The starting design was a 94-residue helical minibinder that rested three of its helices against SecA, the preprotein translocase subunit, from Bacteroidota. The target sequence may represent just one domain of that protein.

Target: MFGLFKKKEDEVKVVDKVVISEEAKLQVMYSYWNQNKNIQFIFWFDETLRLAESYFATQTNESIVLLTAREASAHLLNGKIAVFAEHYPIHSKEDALYKKLNLQKVEVFSSLREPLFNKFGGDKIIQLMQQLGMKEDEVIEHKMISKAIRNAQDKIEKKVPFEQTAQSQEDWLAKNSPDQNTGQ

Starting binder: MEKYFKALEEMVAFLKEAAKEKIEEIDDEEDKELLKEFIKELDKMAKEVAEKLKKGKPSAIKSIIRLGLVFLFVFYNDDEMKEKFKEIVNKYLG

A model of the two together, with the target as the first chain:
């Protein structure tokens, strides 16, 4: 008798697209959308959405639909490529949404200046990156950064069993993980 | 072209030593595994860059510089390691 083993559900694969600054991230996101208008950006925080909305309004008169994570649904994403404009600090909440949206693989933009990176290298390594020839709009894709983000999220999740929601990543960390918010 | 090979050798030696020292400092097993993978990746990339340098493609060295900067961003939050890496790059390529 040969049985099929049903393996436990795997997490959705995340492709991190990391940019040096928030301004550069918005520029890259706009260029990405302009190359493929089927892209649907999704935002965890209202403040991030408002910044992107303001920036995109300076770049085009076209109406670009921006969704918060709470607004997103598989129906709204039908025929579109979901792209997240940021990470949520708790990975299990991200993965739950990715599965709810039936995503096989998800692209996530990050900026090195985001509060989630407060315990990493900071402004001086970013300045060094620029001094040594990395362009402002260069997209960094590397498993080392992806794993570092995931490790940071996992550490936060262990310390925050009952989160309070917030309108920005900075406020979220101040409310839920104040030691992460000290910057070292 | 000699300067590019010297830069490659010194950057790789510096980054490997920094990664090995970090492995001994930290307790997080997932971070240790990430550092071990970085060392393997660094060795592989160093060989690939060396081959491109032999073919007269000096821009290939940027791959090691980028990898080094990502490593330093993730694992070091002090000025000394960042300045040492900058000095190595500038010594040969500045």
């Amino acid at each position: 008798m040969f049985g099929l083993f049903k393996k436990k559900e795997d997490e959705v694969k995340v492709v991190d697209k990391v940019v040096i600054s928030e301004e550069a991230k918005l520029q890259v996101m706009y260029s990405y959308w302009n190359q493929n208008k089927n892209i649907q950006f999704i935002f965890w925080f209202d403040e991030t959405l408002r910044l992107a909305e303001s920036y995109f309004a300076t770049q085009t008169n076209e109406s670009i639909v921006l969704l918060t994570a709470r607004e997103a649904s598989a129906h709204l994403l039908n025929g579109k490529i979901a792209v997240f404009a940021e990470h949520y600090p708790i990975h299990s909440k991200e993965d739950a949404l990715y599965k709810k949206l039936n995503l096989q693989k998800v692209e996530v933009f990050s900026s090195l200046r985001e509060p989630l990176f407060n315990k990493f290298g900071g402004d001086k390594i970013i300045q060094l990156m620029q001094q040594l020839g990395m362009k402002e709009d260069e997209v960094i894709e590397h498993k080392m950064i992806s794993k570092a983000i995931r490790n940071a999220q996992d550490k936060i999740e262990k310390k925050v069993p009952f989160e309070q929601t917030a309108q920005s990543q900075e406020d979220w960390l101040a409310k839920n993980s104040p030691d992460q918010n000290t910057g070292q | 072209m000699e300067k590019y090979f010297k830069a490659l050798e010194e950057m790789v030696a510096f980054l490997k030593e920094a990664a090995k020292e970090k492995i001994e400092e930290i307790d997080d097993e997932e971070d240790k595994e990430l550092l071990k993978e970085f060392i393997k990746e660094l060795d592989k990339m160093a060989k690939e860059v060396a081959e491109k340098l032999k073919k007269g493609k000096p821009s290939a060295i940027k791959s090691i510089i980028r990898l080094g900067l990502v490593f330093l961003f993730v694992f070091y939050n002090d000025d000394e390691m960042k300045e040492k890496f900058k000095e190595i790059v500038n010594k040969y390529l500045g």

The binder's helix 3 lay at the center, setting L69, V70, F73 and V74 against a largely hydrophobic target surface that included I125, M129, M144 and I145. Helix 2 ran past the target's H142, K143 and K147, while helix 4 covered its K124, L128 and L132. All structures and effects described here were computed, not measured in experiments. Each mutant was built on the template, meaning the best design up to that point, and compared with it.

D31V versus the template came out equivalent in predicted binding. On helix 2, the aspartate had made a hydrogen bond to the target's N151 and a salt bridge to its K155. Valine could make neither and leaned on the target's K147 instead. That contact, with a few gained elsewhere, may have offset the loss. The template stayed as it was.

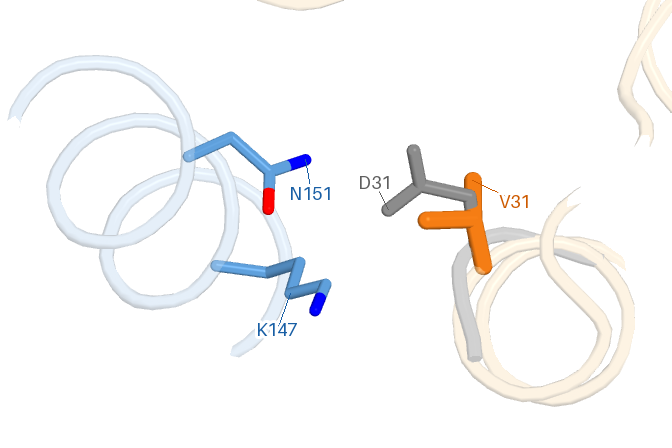
D31V near the target's K147 and N151, with the old binder laid onto the new pose, the old side chain in gray, the new one in orange and target residues in blue. Only one of the repeated predictions is pictured each time, with dashes for its possible hydrogen bonds; the text goes by what most predictions agree on, which may be fewer bonds.

For this binder, E41S was predicted to hinder binding. The glutamate, farther along helix 2, had rested against the target's H142 and hydrogen-bonded to it. Serine kept no steady contact, probably because it was too short to reach.

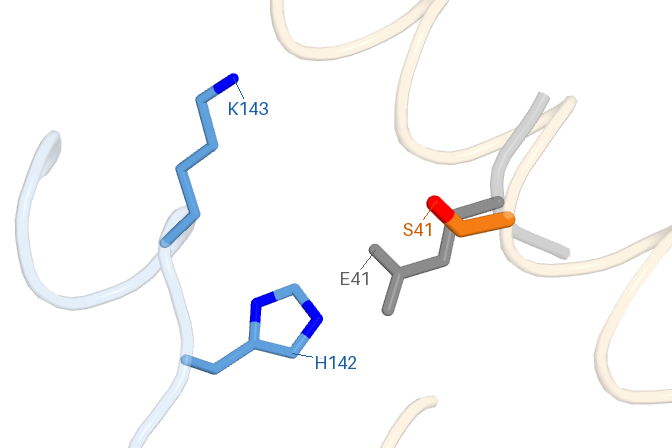
E41S with the target's H142 and K143.

With F73Q present, the binder's hold was expected to loosen sharply. The phenylalanine had nestled among the target's L112, F117, F120, G121, I125 and M129, with a backbone hydrogen bond to G121. Glutamine retained only F120, and the binder shifted, with its V70, F71 and V74 losing hydrophobic contacts too. A polar amide was apparently a poor match for this greasy pocket.

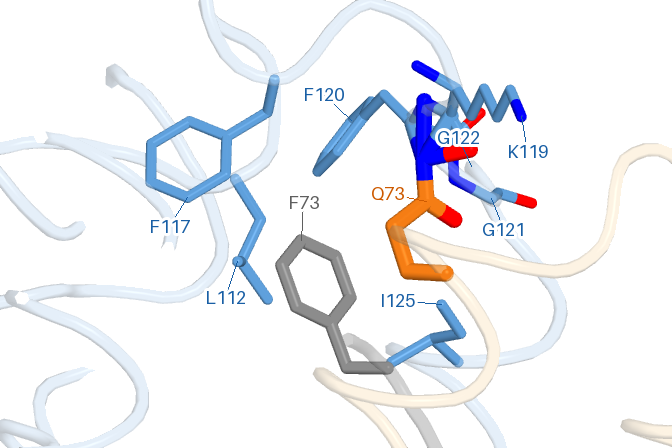
F73Q among target residues including L112, F117, F120 and I125.

When it came to K82I and N90Y together, modelled binding stayed about where it was. Both helix 4 positions had only grazed the target. Isoleucine now met the target's I125 and tyrosine its L132, but the binder's K86 lost a hydrogen bond to the target's Q131. The added packing brought no net benefit, and neither replacement was kept.

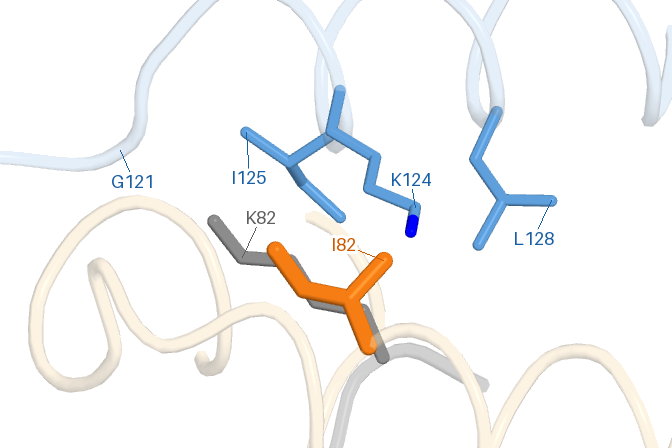
K82I beside the target's G121, K124, I125 and L128.

L72K with K86N was computed to bind more weakly than the template. On helix 3, a leucine that had brushed the target's I125 became a lysine that brushed its L128. On helix 4, asparagine gave up the Q131 hydrogen bond and most of the contact with L128. The binder moved, and its F73 lost the backbone bond to the target's G121. Either the new charge near hydrophobic residues or the shorter side chain could have been responsible.

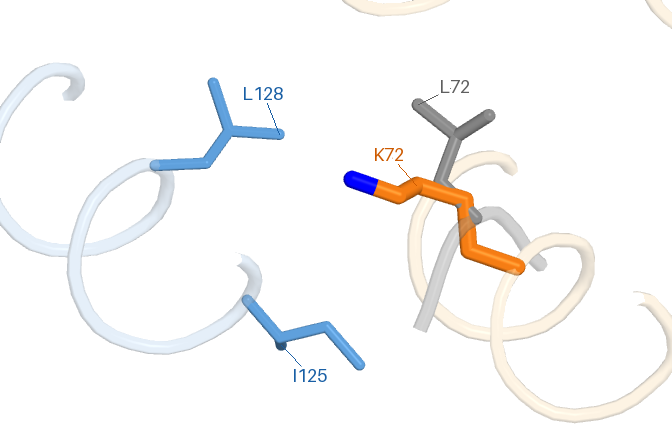
L72K near the target's I125 and L128.

The combination of E30Y, L69F and F71K was predicted to hinder binding severely. E30 had sat near a like charge, the target's D154, while L69 had touched its L128, M129, L132 and M134, and F71 its M144. The mutant could not be placed on the target with confidence, so its new contacts were unknown. Crowding at 69 or a charge beside M144 was plausible, but neither was tested alone.

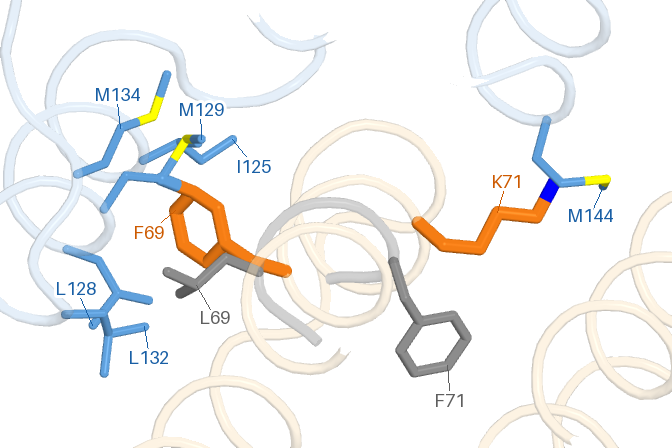
L69F and F71K with target residues including L128, M129, L132 and M144.

Provided F73L was present, the hold was expected to tighten. Leucine kept the target's L112, F120 and I125 and reached I145, while giving up F117, M129 and the bond to G121. On helix 2, the binder's D31 traded its hydrogen bond with the target's N151 for a salt bridge with K147. Taken with the glutamine result, this suggested that the pocket needed a hydrophobic side chain but not an aromatic ring. This mutant became the template.

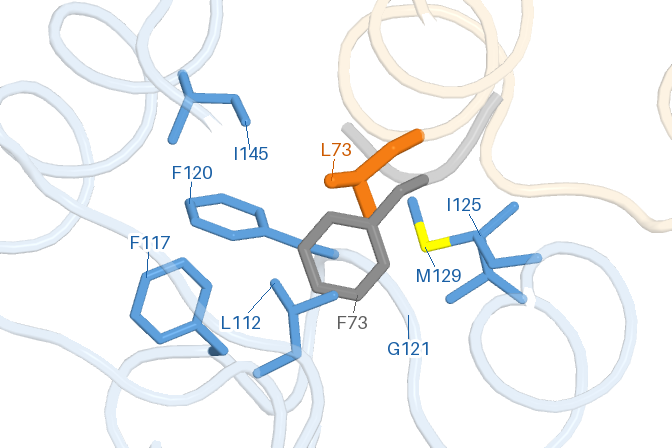
F73L among target residues including L112, F120, I125 and I145.

As for E30D, L69V and N90D together, predicted binding got worse. The shorter acid at 30 kept the salt bridge that E30 now made to the target's K147, but no longer lay against that side chain. Valine at 69 lost the target's L132 and M134 and picked up I125, and aspartate at 90 had no steady partner. Salt bridges from the binder's D31 and D79 also disappeared. The cost could not be assigned to one replacement.

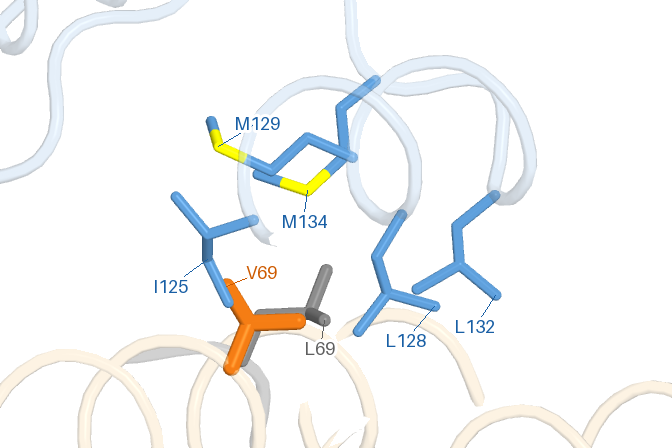
L69V with the target's I125, L128, M129, L132 and M134.

L69V, K82L and F85Y, set against the template, gave stronger predicted binding. Valine narrowed the contacts at 69 to the target's M129. On helix 4, position 82 moved from the target's I125 and L128 to K124, where leucine could lie along the lysine's hydrocarbon stem, and position 85 moved from L132 to L128. Since L69V had also appeared in a weaker mutant, its companions seemed to matter, though none could be credited alone. All three went into the template.

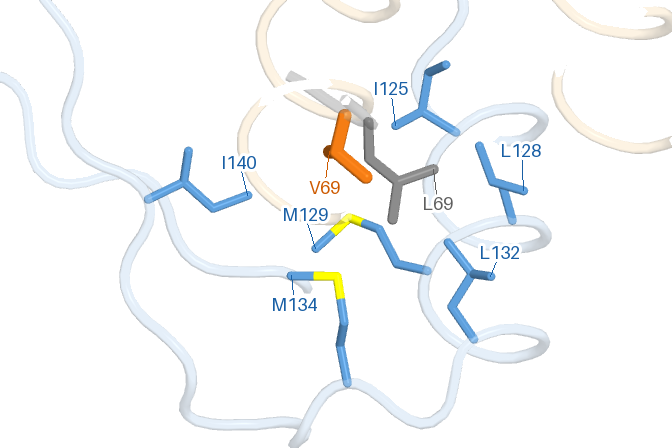
L69V with target residues including M129, M134 and I140.

For this binder, D28E with R66H was modelled as a major hindrance. D28, in a loop, had by now paired with the target's K147, and R66, on helix 3, with its E138. Both salt bridges were lost: the longer glutamate found no steady partner, and histidine settled against the target's M129. Histidine is shorter than arginine and mostly uncharged, which could explain its failure to hold E138.

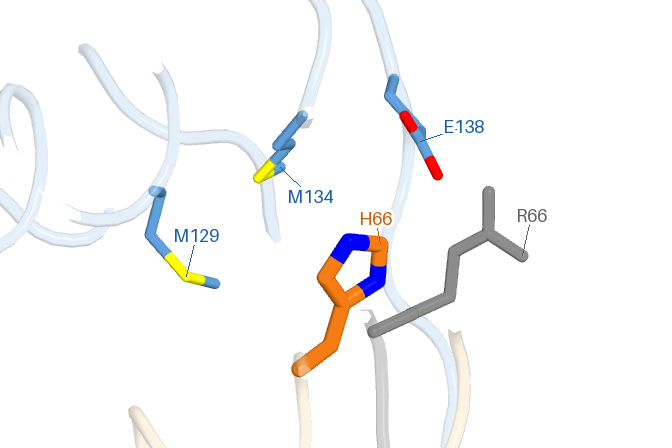
R66H with the target's M129, M134 and E138.

With I61V in place, the hold was predicted to loosen. Neither residue at this helix 3 position made steady contact with the target. Elsewhere, the binder's D28 and D31 lost salt bridges to the target's K147, while E30 and E37 gained bridges of their own. The effect was presumably indirect, and the contacts did not clearly explain it.

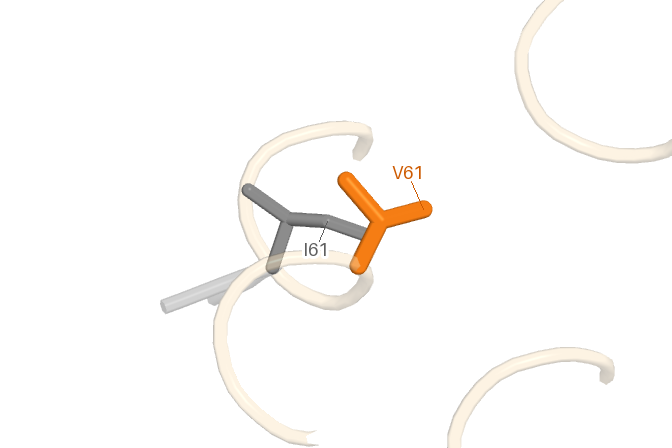
I61V, with no target residue close enough to be drawn.

When it came to E41S plus Y76L, computed binding got much worse. Serine again lost the hydrogen bond to the target's H142. In the template, Y76, in the loop after helix 3, lay along the target's K119, F120 and G121 and hydrogen-bonded to the K119 backbone, whereas leucine only skimmed I125. E41S had already been costly alone in the starting design, so the drop could not simply be blamed on the missing tyrosine.

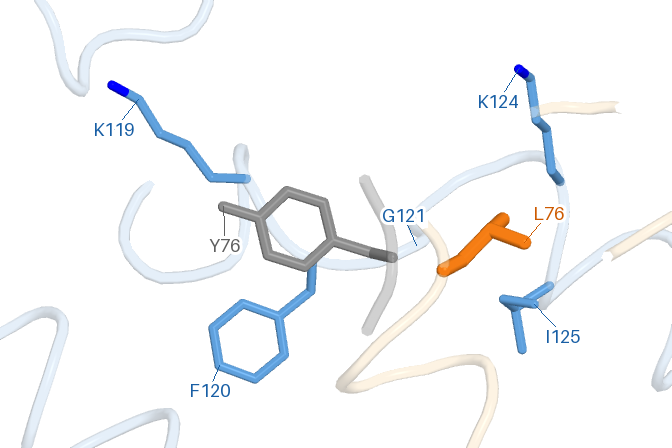
Y76L with the target's K119, F120, G121, K124 and I125.

D28E, Y76F and V89I versus the template were far weaker in predicted binding. Glutamate at 28 again lost the bridge to the target's K147. Phenylalanine, lacking the tyrosine's hydroxyl, made no steady contact, while isoleucine on helix 4 kept the target's L132 and added L128. The whole binder shifted. D28E had now featured in two large setbacks, which made it a suspect, although it was never isolated.

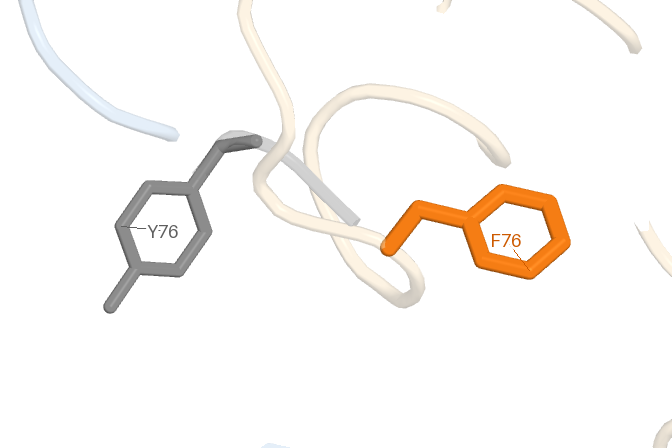
Y76F, with the old binder laid onto the new pose and no target residue close enough to be drawn.

On its own, E37M was predicted to hinder binding badly. This helix 2 glutamate had only just reached the target's K143, and methionine made no steady contact. Nearby, the binder's D28 and E30 lost hold of the target's K147, and L34 lost K143. Removing a negative charge opposite these lysines may have unsettled the helix, but the residue's own slight contact did not account for so large a drop.

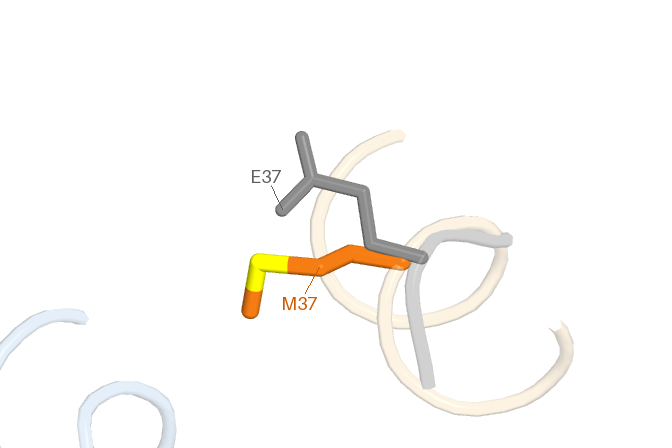
E37M, with the old binder laid onto the new pose and no target residue close enough to be drawn.

Provided Y76V was the only change, the hold was expected to remain about the same. Valine lost all the tyrosine's contacts with the target's K119 to G121 loop, but the binder's L73 gained a backbone hydrogen bond to G121, which may have compensated. The tyrosine was therefore dispensable here, and its loss alone seemed unlikely to explain the earlier setbacks. The template kept Y76.

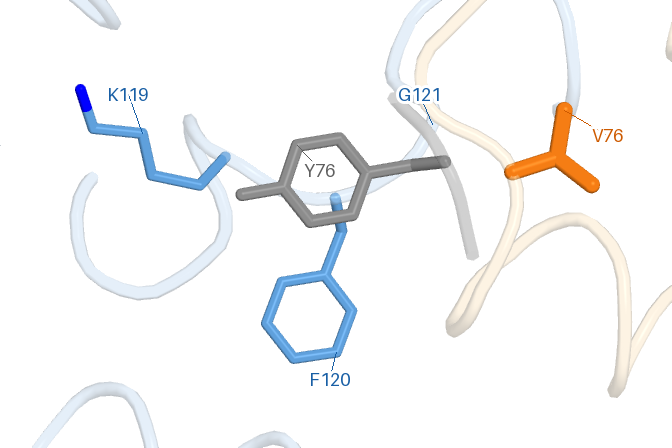
Y76V beside the target's K119, F120 and G121.

As for A7L with V89I, predicted binding got better. Position 7, on helix 1, had no steady target contact before or after. Isoleucine at 89 touched the target's L132 just as valine had, and the binder's F71 gained the target's M144 while L35 lost it. The larger side chains may have filled space more snugly, but the contacts offered no clear explanation. Both replacements were kept.

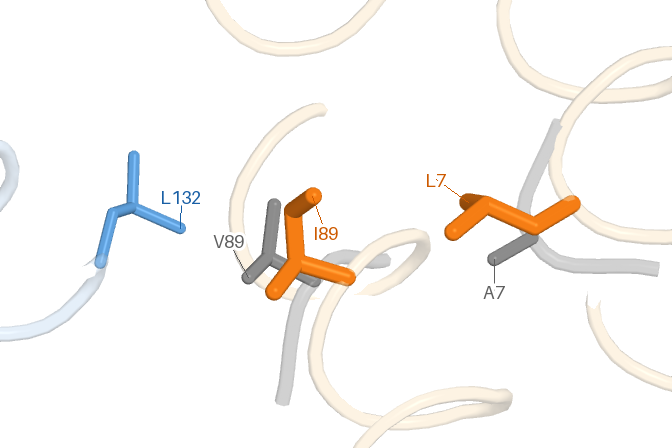
V89I and A7L, with the target's L132.

That mutant was the best overall, carrying A7L, L69V, F73L, K82L, F85Y and V89I. It was predicted to bind far better than the starting design, with a confidently modelled interface.

Final binder: MEKYFKLLEEMVAFLKEAAKEKIEEIDDEEDKELLKEFIKELDKMAKEVAEKLKKGKPSAIKSIIRLGVVFLLVFYNDDEMLEKYKEIINKYLG

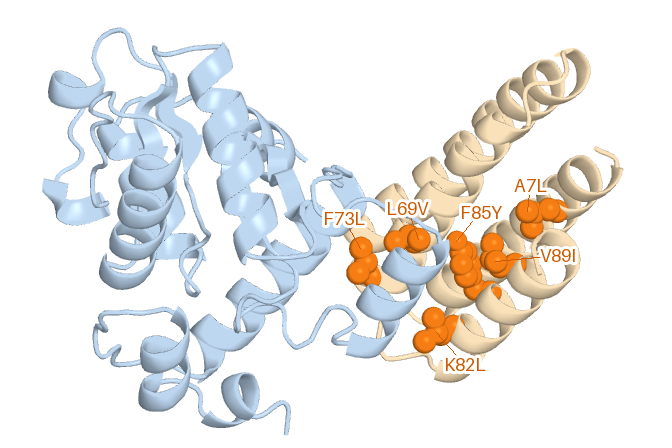
The final complex, with the target in pale blue, the binder in pale orange and the side chains that differ from the start as orange spheres.

For this target, the predictions favored a hydrophobic center on helix 3. Binder position 73 did best with leucine against the target's L112, I125 and I145, flanked by V69 on M129 and M134, and by V70, F71 and V74 around M144 and I145. On helix 4, L82, Y85 and I89 suited the target's K124, L128 and L132, though each was tested only alongside other changes.

Around that center, the predictions favored complementary polar side chains: glutamate at binder position 41 to reach the target's H142, glutamate at 37 near K143 and, less certainly, aspartate at 28 for K147 and arginine at 66 for E138. Positions 31 and 76 each tolerated valine. The changes to avoid were a polar side chain like glutamine at 73, the loss of either glutamate at 37 or 41, and trimming I61, which mattered in the models even without steady contact with the target.